# Substitutions in an antibody Fv against a bacterial toxin

Target, a bacterial toxin or one domain of it: MADYKFTEKAERDLEDIIDYTFQQWGATQTHTYLDGLEARGQLLADNPDLGTKRENLSEELLSFPYESHILYYMRQPHGITIVRVLHQSMDPVKHL

Starting antibody Fv: VH: QVQLEQSGAEVKKPGSSVKVSCKASGPTSRFDSISWVRQAPGQGLEWMGRIYPNPGVANYAQKFQGRVTFTADKSTATSYMELRSLKSEDTAVYYCARIPMFLSPRRMSVWGLGTTVTVSS VL: DIVMTQSPLSLPVIPGEPASISCRSSQSLLDSYGYNYLDWYLQKPGQSPQLLIYLASNRASGVPDRFSGSGSGTDFTLTISRVEAEDVGVYYCLQSFQISAKTFGGGTKLEIK

Structure prediction before any mutation:
Amino acid sequence: MADYKFTEKAERDLEDIIDYTFQQWGATQTHTYLDGLEARGQLLADNPDLGTKRENLSEELLSFPYESHILYYMRQPHGITIVRVLHQSMDPVKHL
Amino acid sequence: QVQLEQSGAEVKKPGSSVKVSCKASGPTSRFDSISWVRQAPGQGLEWMGRIYPNPGVANYAQKFQGRVTFTADKSTATSYMELRSLKSEDTAVYYCARIPMFLSPRRMSVWGLGTTVTVSS
Amino acid sequence: DIVMTQSPLSLPVIPGEPASISCRSSQSLLDSYGYNYLDWYLQKPGQSPQLLIYLASNRASGVPDRFSGSGSGTDFTLTISRVEAEDVGVYYCLQSFQISAKTFGGGTKLEIK
């Protein structure tokens, strides 16, 4: 059974997103975002090759969109590790 | 290991309130959530709702809307469930369960031992 | 709210034999990605509930492989391939499809004959 987990950087990325989402749009939008993220995380853990290879950043890095963000992740023996969650407008070269 | 320690048994009169605590210990994230589930004697499990202690947002099952309040004290890693206007049918064991934010699966995988609340005249 | 219906209410078994527990939902629990938001919990006598299966078919950590979950949409089954004495307890399904309304089934008591 495939699992997903977050690095400390990805956790901090998500913490900022949660705080911002709650502040701007309230509880319902925040819960919706988090539940959708669970589904997307499980999907990528089960099907890592759905992501786009980001060879220009790192040879083993993959990315996949979620809402207004992009999940950056790497394959693991038992699933994936999400290494960053960045807004789609951010330059990954500057922020990875 | 995450562990959840709940407050002790309570005996209450109808019309009063009860507040049950649930203290987390071990490696946790401030974004982990707590669900509250109760079980009346000889009955099944009943989901009461969920709180994200950060930012302090709760959702309640419709049956309990208006009678229950979830709160959290982040400095002590303790969540609370307060049930007001108690009736005899509120006699139950009340469980808290923790849902991790950053580990799969996001499910109630760590449970407290339960707090028995008895409502009698 | 989504209503969950379990059957049977009570399930006496002989150790070593298989067991099956059914759970039906009043609405589909299937999302657009093909995941069914149905979980299974076991409450052993005198204990807190424990997670067995999540997303219909995934075993939680430490759950023996004799437990399996199947089904999709509105019909779900928990199967124990060979019941052991330690499997005694009450089994609950839980729909986790709705964001703010989770619903347990009524429970199935598994007993040794």

The site is mostly helical. Hydrophobic target residues, including Leu14, Ile18, Phe22 and Leu34, lie among acidic ones such as Glu15, Asp35 and Glu38, with Tyr4 and Phe6 on a nearby strand. The heavy chain covers much of this surface, while the light chain reaches target Met1, Thr32 and the stretch from Arg40 to Asp46. Numbering is sequential along each chain.

All structures and binding effects here are computed, not measured in a laboratory. Each mutant is made from, and compared with, the best design so far, called the incumbent.

## Heavy-chain p.Pro55Phe + p.Phe102Gly

In CDR-H2, Pro55 rests on target Phe22; in CDR-H3, Phe102 packs against target Phe6, Glu11 and Leu14. Predicted affinity increases greatly, and this mutant becomes the incumbent. The pose shifts: Phe55 covers target Glu15 and Ile18, while Gly102 hydrogen-bonds to the backbone of target Tyr4. Losing a side chain may let the loop approach the strand, though either substitution could drive the gain.

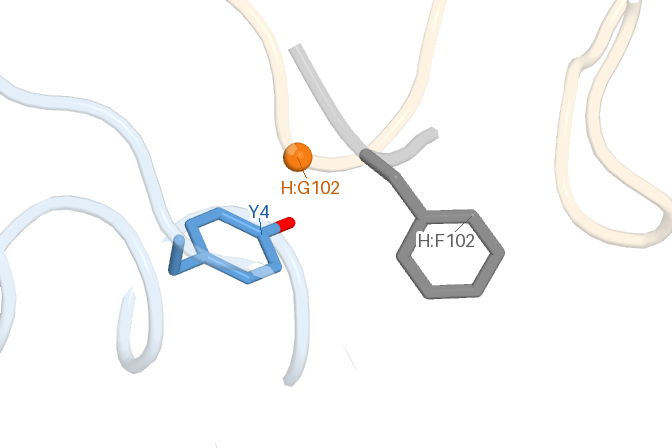
Heavy-chain p.Phe102Gly near target Tyr4, with the old binder laid onto the new pose (old side chain gray, new orange, target residues blue). These views use one predicted model apiece and draw its polar contacts as dashes; some don't hold up in repeat predictions, and the text doesn't count them.

## Heavy-chain p.Arg50His + p.Leu103Tyr

Arg50 of CDR-H2 forms salt bridges with target Asp35 and Glu38, and Leu103 of CDR-H3 touches target Asp3. The mutant comes out far behind in the prediction. His50 packs against and hydrogen-bonds to target His31, while Tyr103 only grazes Asp3. The lost charge pairing is a plausible contributor.

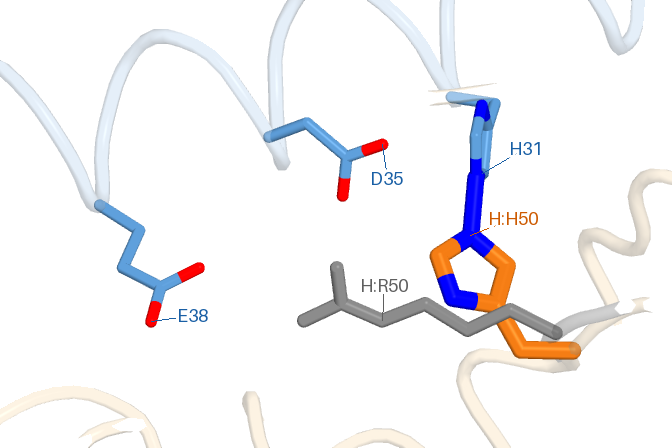
Heavy-chain p.Arg50His with target His31, Asp35 and Glu38.

## Heavy-chain p.Gly102Met + light-chain p.Asn58Thr

Gly102 bonds through its backbone to target Tyr4, and Asn58 of CDR-L2 lies against target Met1. The pair is predicted to be severely damaging. No reliable binding arrangement emerges, so crowding by methionine remains conjecture.

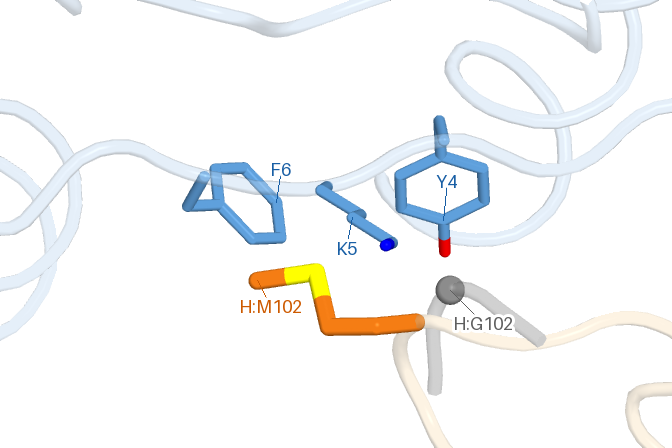
Heavy-chain p.Gly102Met, laid onto the earlier design's pose, with target Tyr4, Lys5 and Phe6.

## Heavy-chain p.Asn59Tyr + p.Gly102Asn

Asn59 of CDR-H2 touches target His31, while Gly102 holds the backbone of target Tyr4. Predicted affinity is much lower. Tyr59 reaches target Thr28 as well as His31, but Asn102 loses the glycine's hydrogen bonding. A side chain may fit poorly here, although the tyrosine could also be responsible.

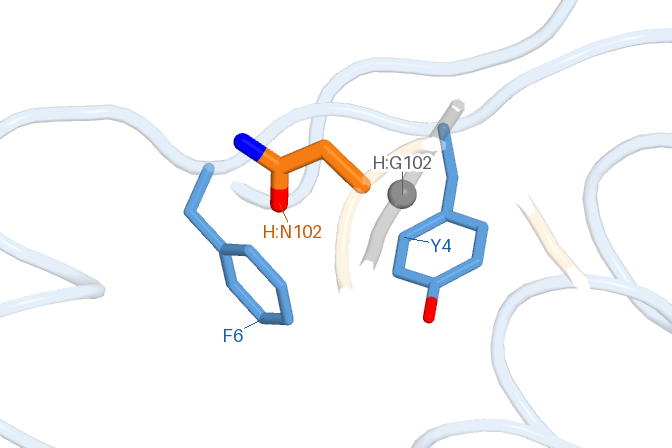
Heavy-chain p.Gly102Asn with target Tyr4 and Phe6.

## Heavy-chain p.Arg50His

Arg50, the partner of target Asp35 and Glu38, is now replaced alone. Predicted affinity decreases. Histidine again contacts target His31, but, being shorter and mostly neutral, apparently cannot make up for the salt bridges. The larger loss in the earlier pair suggests that heavy-chain Tyr103 adds its own cost there.

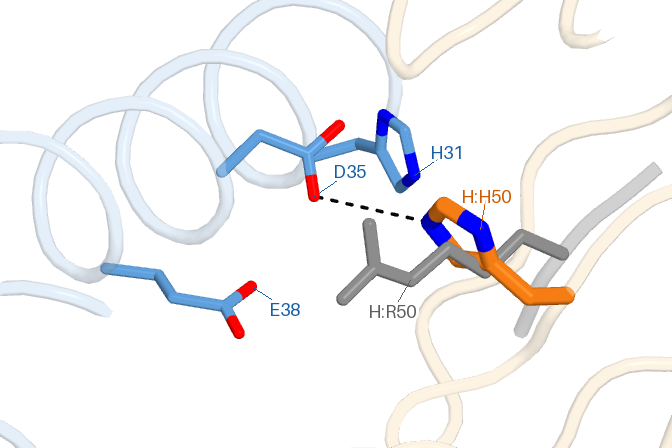
Heavy-chain p.Arg50His beside target His31, Asp35 and Glu38.

## Heavy-chain p.Arg106His

In the incumbent, Arg106 of CDR-H3 hydrogen-bonds to the backbone of target Ala2 and packs against Tyr4 and Gln42. The substitution is predicted to be damaging. Histidine keeps no persistent contact, and heavy-chain Ser104 loses its bond to target Asp3. Arginine's reach probably matters.

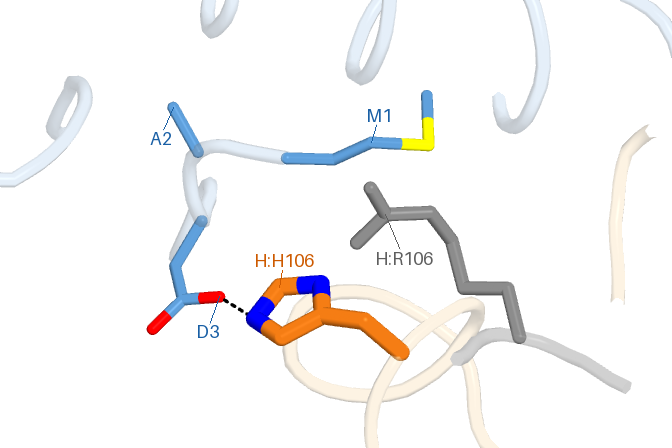
Heavy-chain p.Arg106His with target Met1, Ala2 and Asp3, the old binder laid onto the new pose.

## Heavy-chain p.Val57Ile + light-chain p.Tyr33Phe

Val57 of CDR-H2 sits against target Phe22, Ala27 and Thr30; Tyr33 of CDR-L1 touches target Leu43. The pair is predicted to be advantageous, and both substitutions enter the incumbent. Ile57 keeps valine's contacts and adds a backbone hydrogen bond to target His31, while Phe33 packs against target Arg40 and Leu43. Better nonpolar packing at either position could explain the gain.

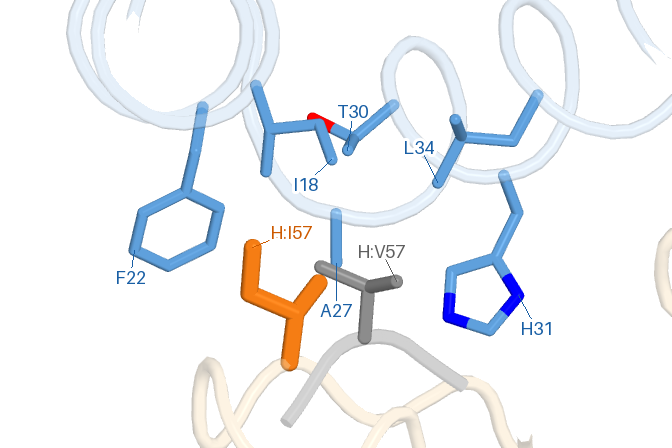
Heavy-chain p.Val57Ile among target Ile18, Phe22, Ala27, Thr30, His31 and Leu34.

## Heavy-chain p.Phe31Trp

Phe31 of CDR-H1 lies along target Glu11, Leu14, Glu15 and Ile18. Predicted affinity falls sharply. Tryptophan reaches target Leu34 but gives up Glu15, suggesting that the larger ring sits less well against this helix.

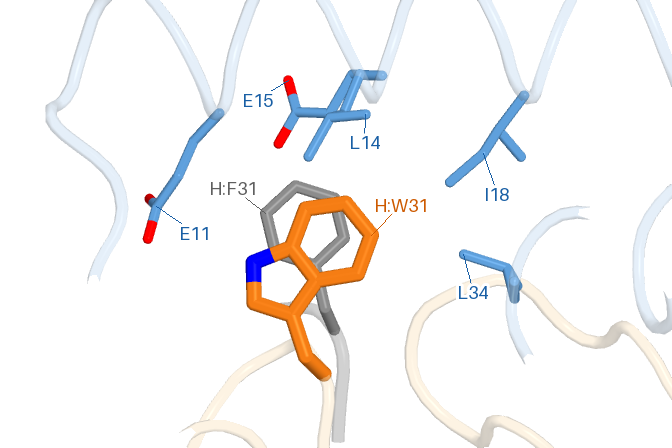
Heavy-chain p.Phe31Trp with target Glu11, Leu14, Glu15, Ile18 and Leu34.

## Heavy-chain p.Ile57Met + light-chain p.Tyr37Phe

Ile57 packs against target Phe22, Ala27 and Thr30, while Tyr37 of CDR-L1 only brushes target Ala39. This mutant finishes well behind the incumbent in the prediction. Met57 retains the packing and touches target His31, but loses the backbone hydrogen bond to it; Phe37 stays marginal. Such modest contact changes hardly explain so large a loss.

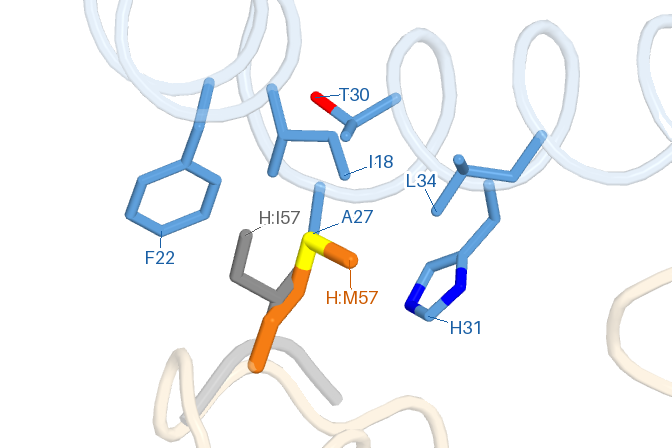
Heavy-chain p.Ile57Met among target Ile18, Phe22, Ala27, Thr30, His31 and Leu34.

## Light-chain p.Tyr35Val

Tyr35 of CDR-L1 packs against target Met1, Gln42 and Leu43, and hydrogen-bonds to Asp46 and the Gln42 backbone. The substitution is predicted to be tolerated, with no clear gain, so the incumbent stays. Valine loses those bonds but packs against target Ala39 and Leu43, while light-chain Asp31 gains a salt bridge to target Arg40. These contacts may compensate.

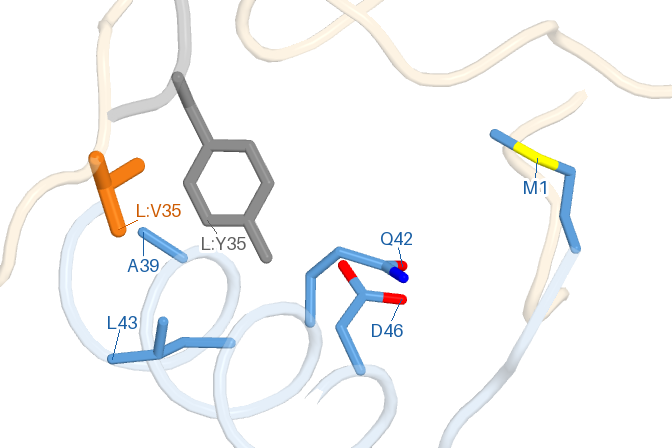
Light-chain p.Tyr35Val with target Met1, Ala39, Gln42, Leu43 and Asp46.

## Heavy-chain p.Phe31Tyr

This substitution adds a hydroxyl to the ring lying on target Glu11, Leu14, Glu15 and Ile18. Predicted affinity is far lower. The complex cannot be modelled with confidence, but together with the tryptophan result, this suggests little room for extra bulk or polarity.

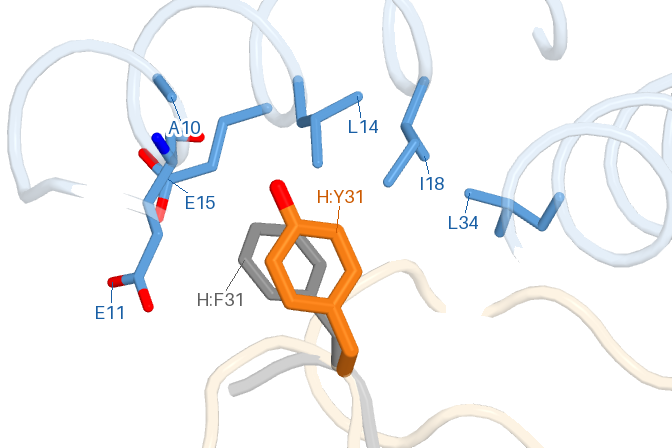
Heavy-chain p.Phe31Tyr, laid onto the earlier design's pose, with target Ala10, Glu11, Leu14, Glu15, Ile18 and Leu34.

## Light-chain p.Tyr35Asn + p.Ser100Glu

Tyr35 spans target Met1, Gln42, Leu43 and Asp46, whereas Ser100 of CDR-L3 scarcely reaches target Thr28. The prediction places this mutant far behind. Glu100 hydrogen-bonds to Thr28, but Asn35 merely grazes target Ala39. Unlike valine, asparagine abandons Leu43, which may contribute to the loss.

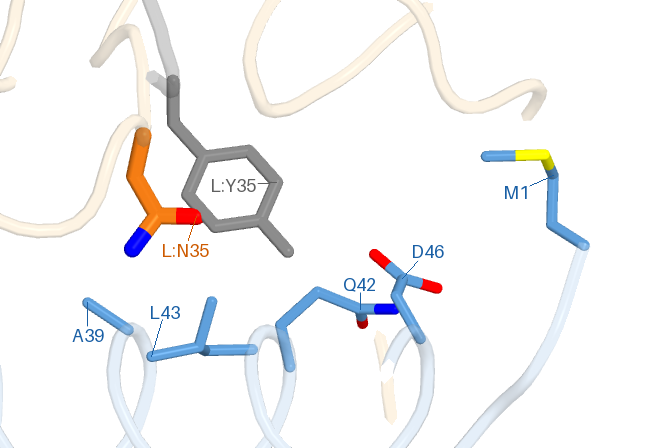
Light-chain p.Tyr35Asn with target Met1, Ala39, Gln42, Leu43 and Asp46.

## Heavy-chain p.Gly102Leu + p.Arg106Ile

In the present incumbent, Gly102 only skims target Asp3 and Tyr4, and Arg106 forms a salt bridge with target Asp35. Predicted affinity decreases steeply. Leu102 makes glancing contacts, Ile106 has no lasting partner, and heavy-chain Met101 leaves target Phe6. Both the lost charge and a distorted loop are possible causes.

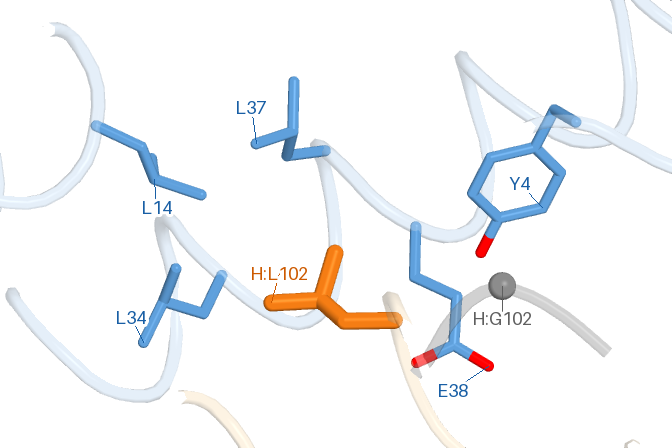
Heavy-chain p.Gly102Leu with target Tyr4, Leu14, Leu34, Leu37 and Glu38.

## Heavy-chain p.Asn59Ser + light-chain p.Tyr35Arg

Asn59 rests on target His31, and Tyr35 contacts target Met1, Gln42, Leu43 and Asp46. The combination is predicted to be very damaging. The pose shifts; Ser59 still touches His31, while Arg35 keeps only Leu43 and forms no salt bridge with Asp46. An unpaired charge beside leucine may be costly, though serine's share is unknown.

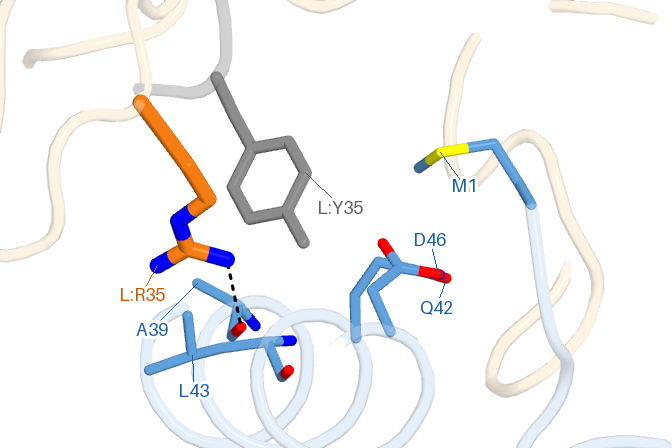
Light-chain p.Tyr35Arg with target Met1, Ala39, Gln42, Leu43 and Asp46.

## Heavy-chain p.Met101Phe

Met101 of CDR-H3 packs against target Phe6. The mutant comes out ahead in the prediction and becomes the incumbent. Phenylalanine keeps that contact and adds target Leu14 and Glu38, while the backbone of heavy-chain Gly102 gains a hydrogen bond to Glu38. The rigid ring probably fills the space between strand and helices more completely.

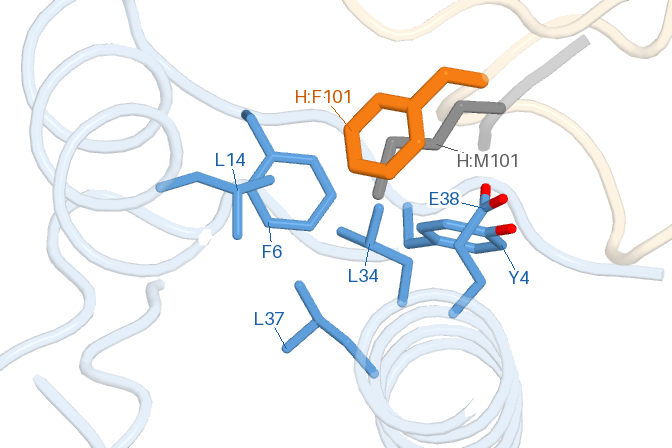
Heavy-chain p.Met101Phe among target Tyr4, Phe6, Leu14, Leu34, Leu37 and Glu38.

## Heavy-chain p.Ile57Trp + light-chain p.Asn58Trp

Ile57 contacts target Phe22, Ala27, Thr30 and His31, and Asn58 touches target Met1. Predicted affinity is substantially lower. Trp57 reaches target Ile18 but loses Ala27 and the bond to His31; Trp58 remains on Met1. Position 57 may favor a compact branched residue, although neither tryptophan is tested alone.

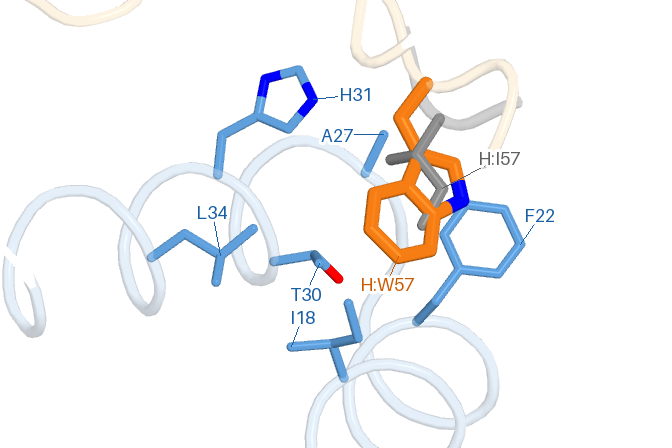
Heavy-chain p.Ile57Trp among target Ile18, Phe22, Ala27, Thr30, His31 and Leu34.

## Light-chain p.Tyr54Leu + p.Asn58Val

Framework Tyr54 grazes target Met1, and Asn58 packs against it. Predicted affinity is essentially unchanged, and the incumbent is retained. Leucine and valine reproduce these contacts, suggesting that the target's terminus asks for little specific chemistry.

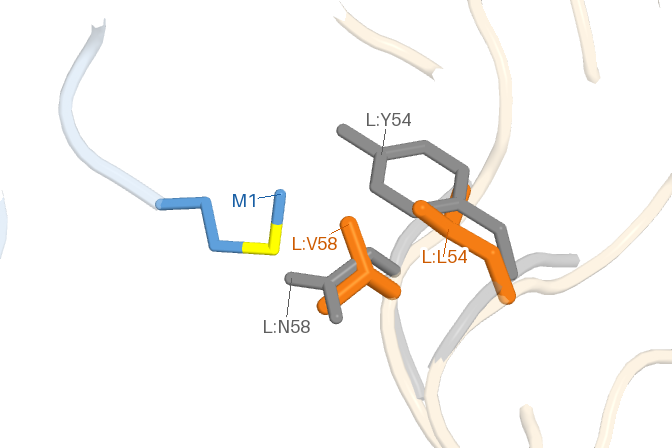
Light-chain p.Tyr54Leu + p.Asn58Val beside target Met1.

## Light-chain p.Ile99Thr

Ile99 of CDR-L3 lies against target His31, Thr32 and Asp35. The substitution is predicted to be neutral and is not carried forward. Threonine keeps His31 and hydrogen-bonds to Asp35, apparently trading packing for a polar contact of similar value.

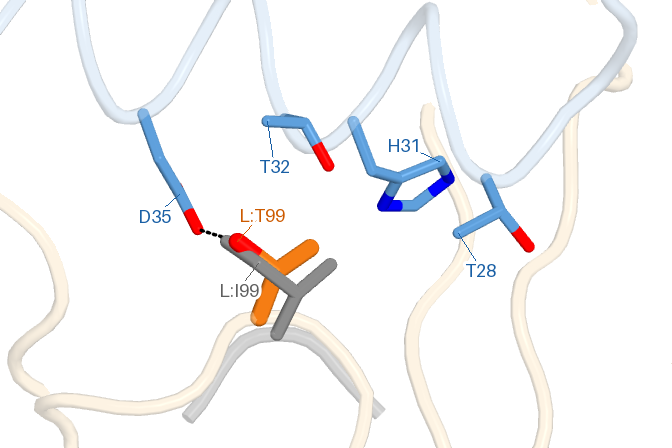
Light-chain p.Ile99Thr with target Thr28, His31, Thr32 and Asp35.

## The resulting design

The best design carries heavy-chain p.Pro55Phe + p.Val57Ile + p.Met101Phe + p.Phe102Gly and light-chain p.Tyr33Phe. Its interface is modelled with confidence, and its predicted affinity is far higher than that of the starting Fv.

Final sequence: VH: QVQLEQSGAEVKKPGSSVKVSCKASGPTSRFDSISWVRQAPGQGLEWMGRIYPNFGIANYAQKFQGRVTFTADKSTATSYMELRSLKSEDTAVYYCARIPFGLSPRRMSVWGLGTTVTVSS VL: DIVMTQSPLSLPVIPGEPASISCRSSQSLLDSFGYNYLDWYLQKPGQSPQLLIYLASNRASGVPDRFSGSGSGTDFTLTISRVEAEDVGVYYCLQSFQISAKTFGGGTKLEIK

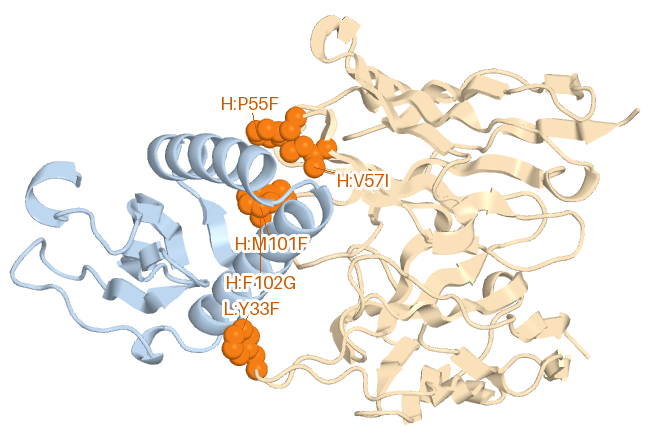
The whole final complex, with the target pale blue, the binder pale orange and side chains that differ from the start as orange spheres.

## What the target wants from a binder

The predictions favor closely fitted hydrophobic side chains at the center. In the heavy chain, Phe31 and Phe55 cover the target helix around Ile18, Phe101 bridges target Phe6 and Leu14, and Ile57 meets target Phe22. Glycine appears to suit heavy-chain position 102, although it, Phe55 and Ile57 are only ever changed alongside another residue.

The target's acidic residues appear to call for long, positive partners: heavy-chain Arg50 and Arg106 pair with target Asp35, and heavy-chain Arg30, never varied, with target Glu8, Glu11 and Glu15.

In the light chain, the predictions favor nonpolar contact with target Leu43, from Phe33 and from tyrosine or valine at position 35, and allow some latitude at positions 54, 58 and 99. They argue against tryptophan or tyrosine at heavy-chain position 31 and histidine at heavy-chain positions 50 and 106. Less certainly, they disfavor a side chain at heavy-chain position 102, methionine or tryptophan at heavy-chain position 57, and asparagine or arginine at light-chain position 35.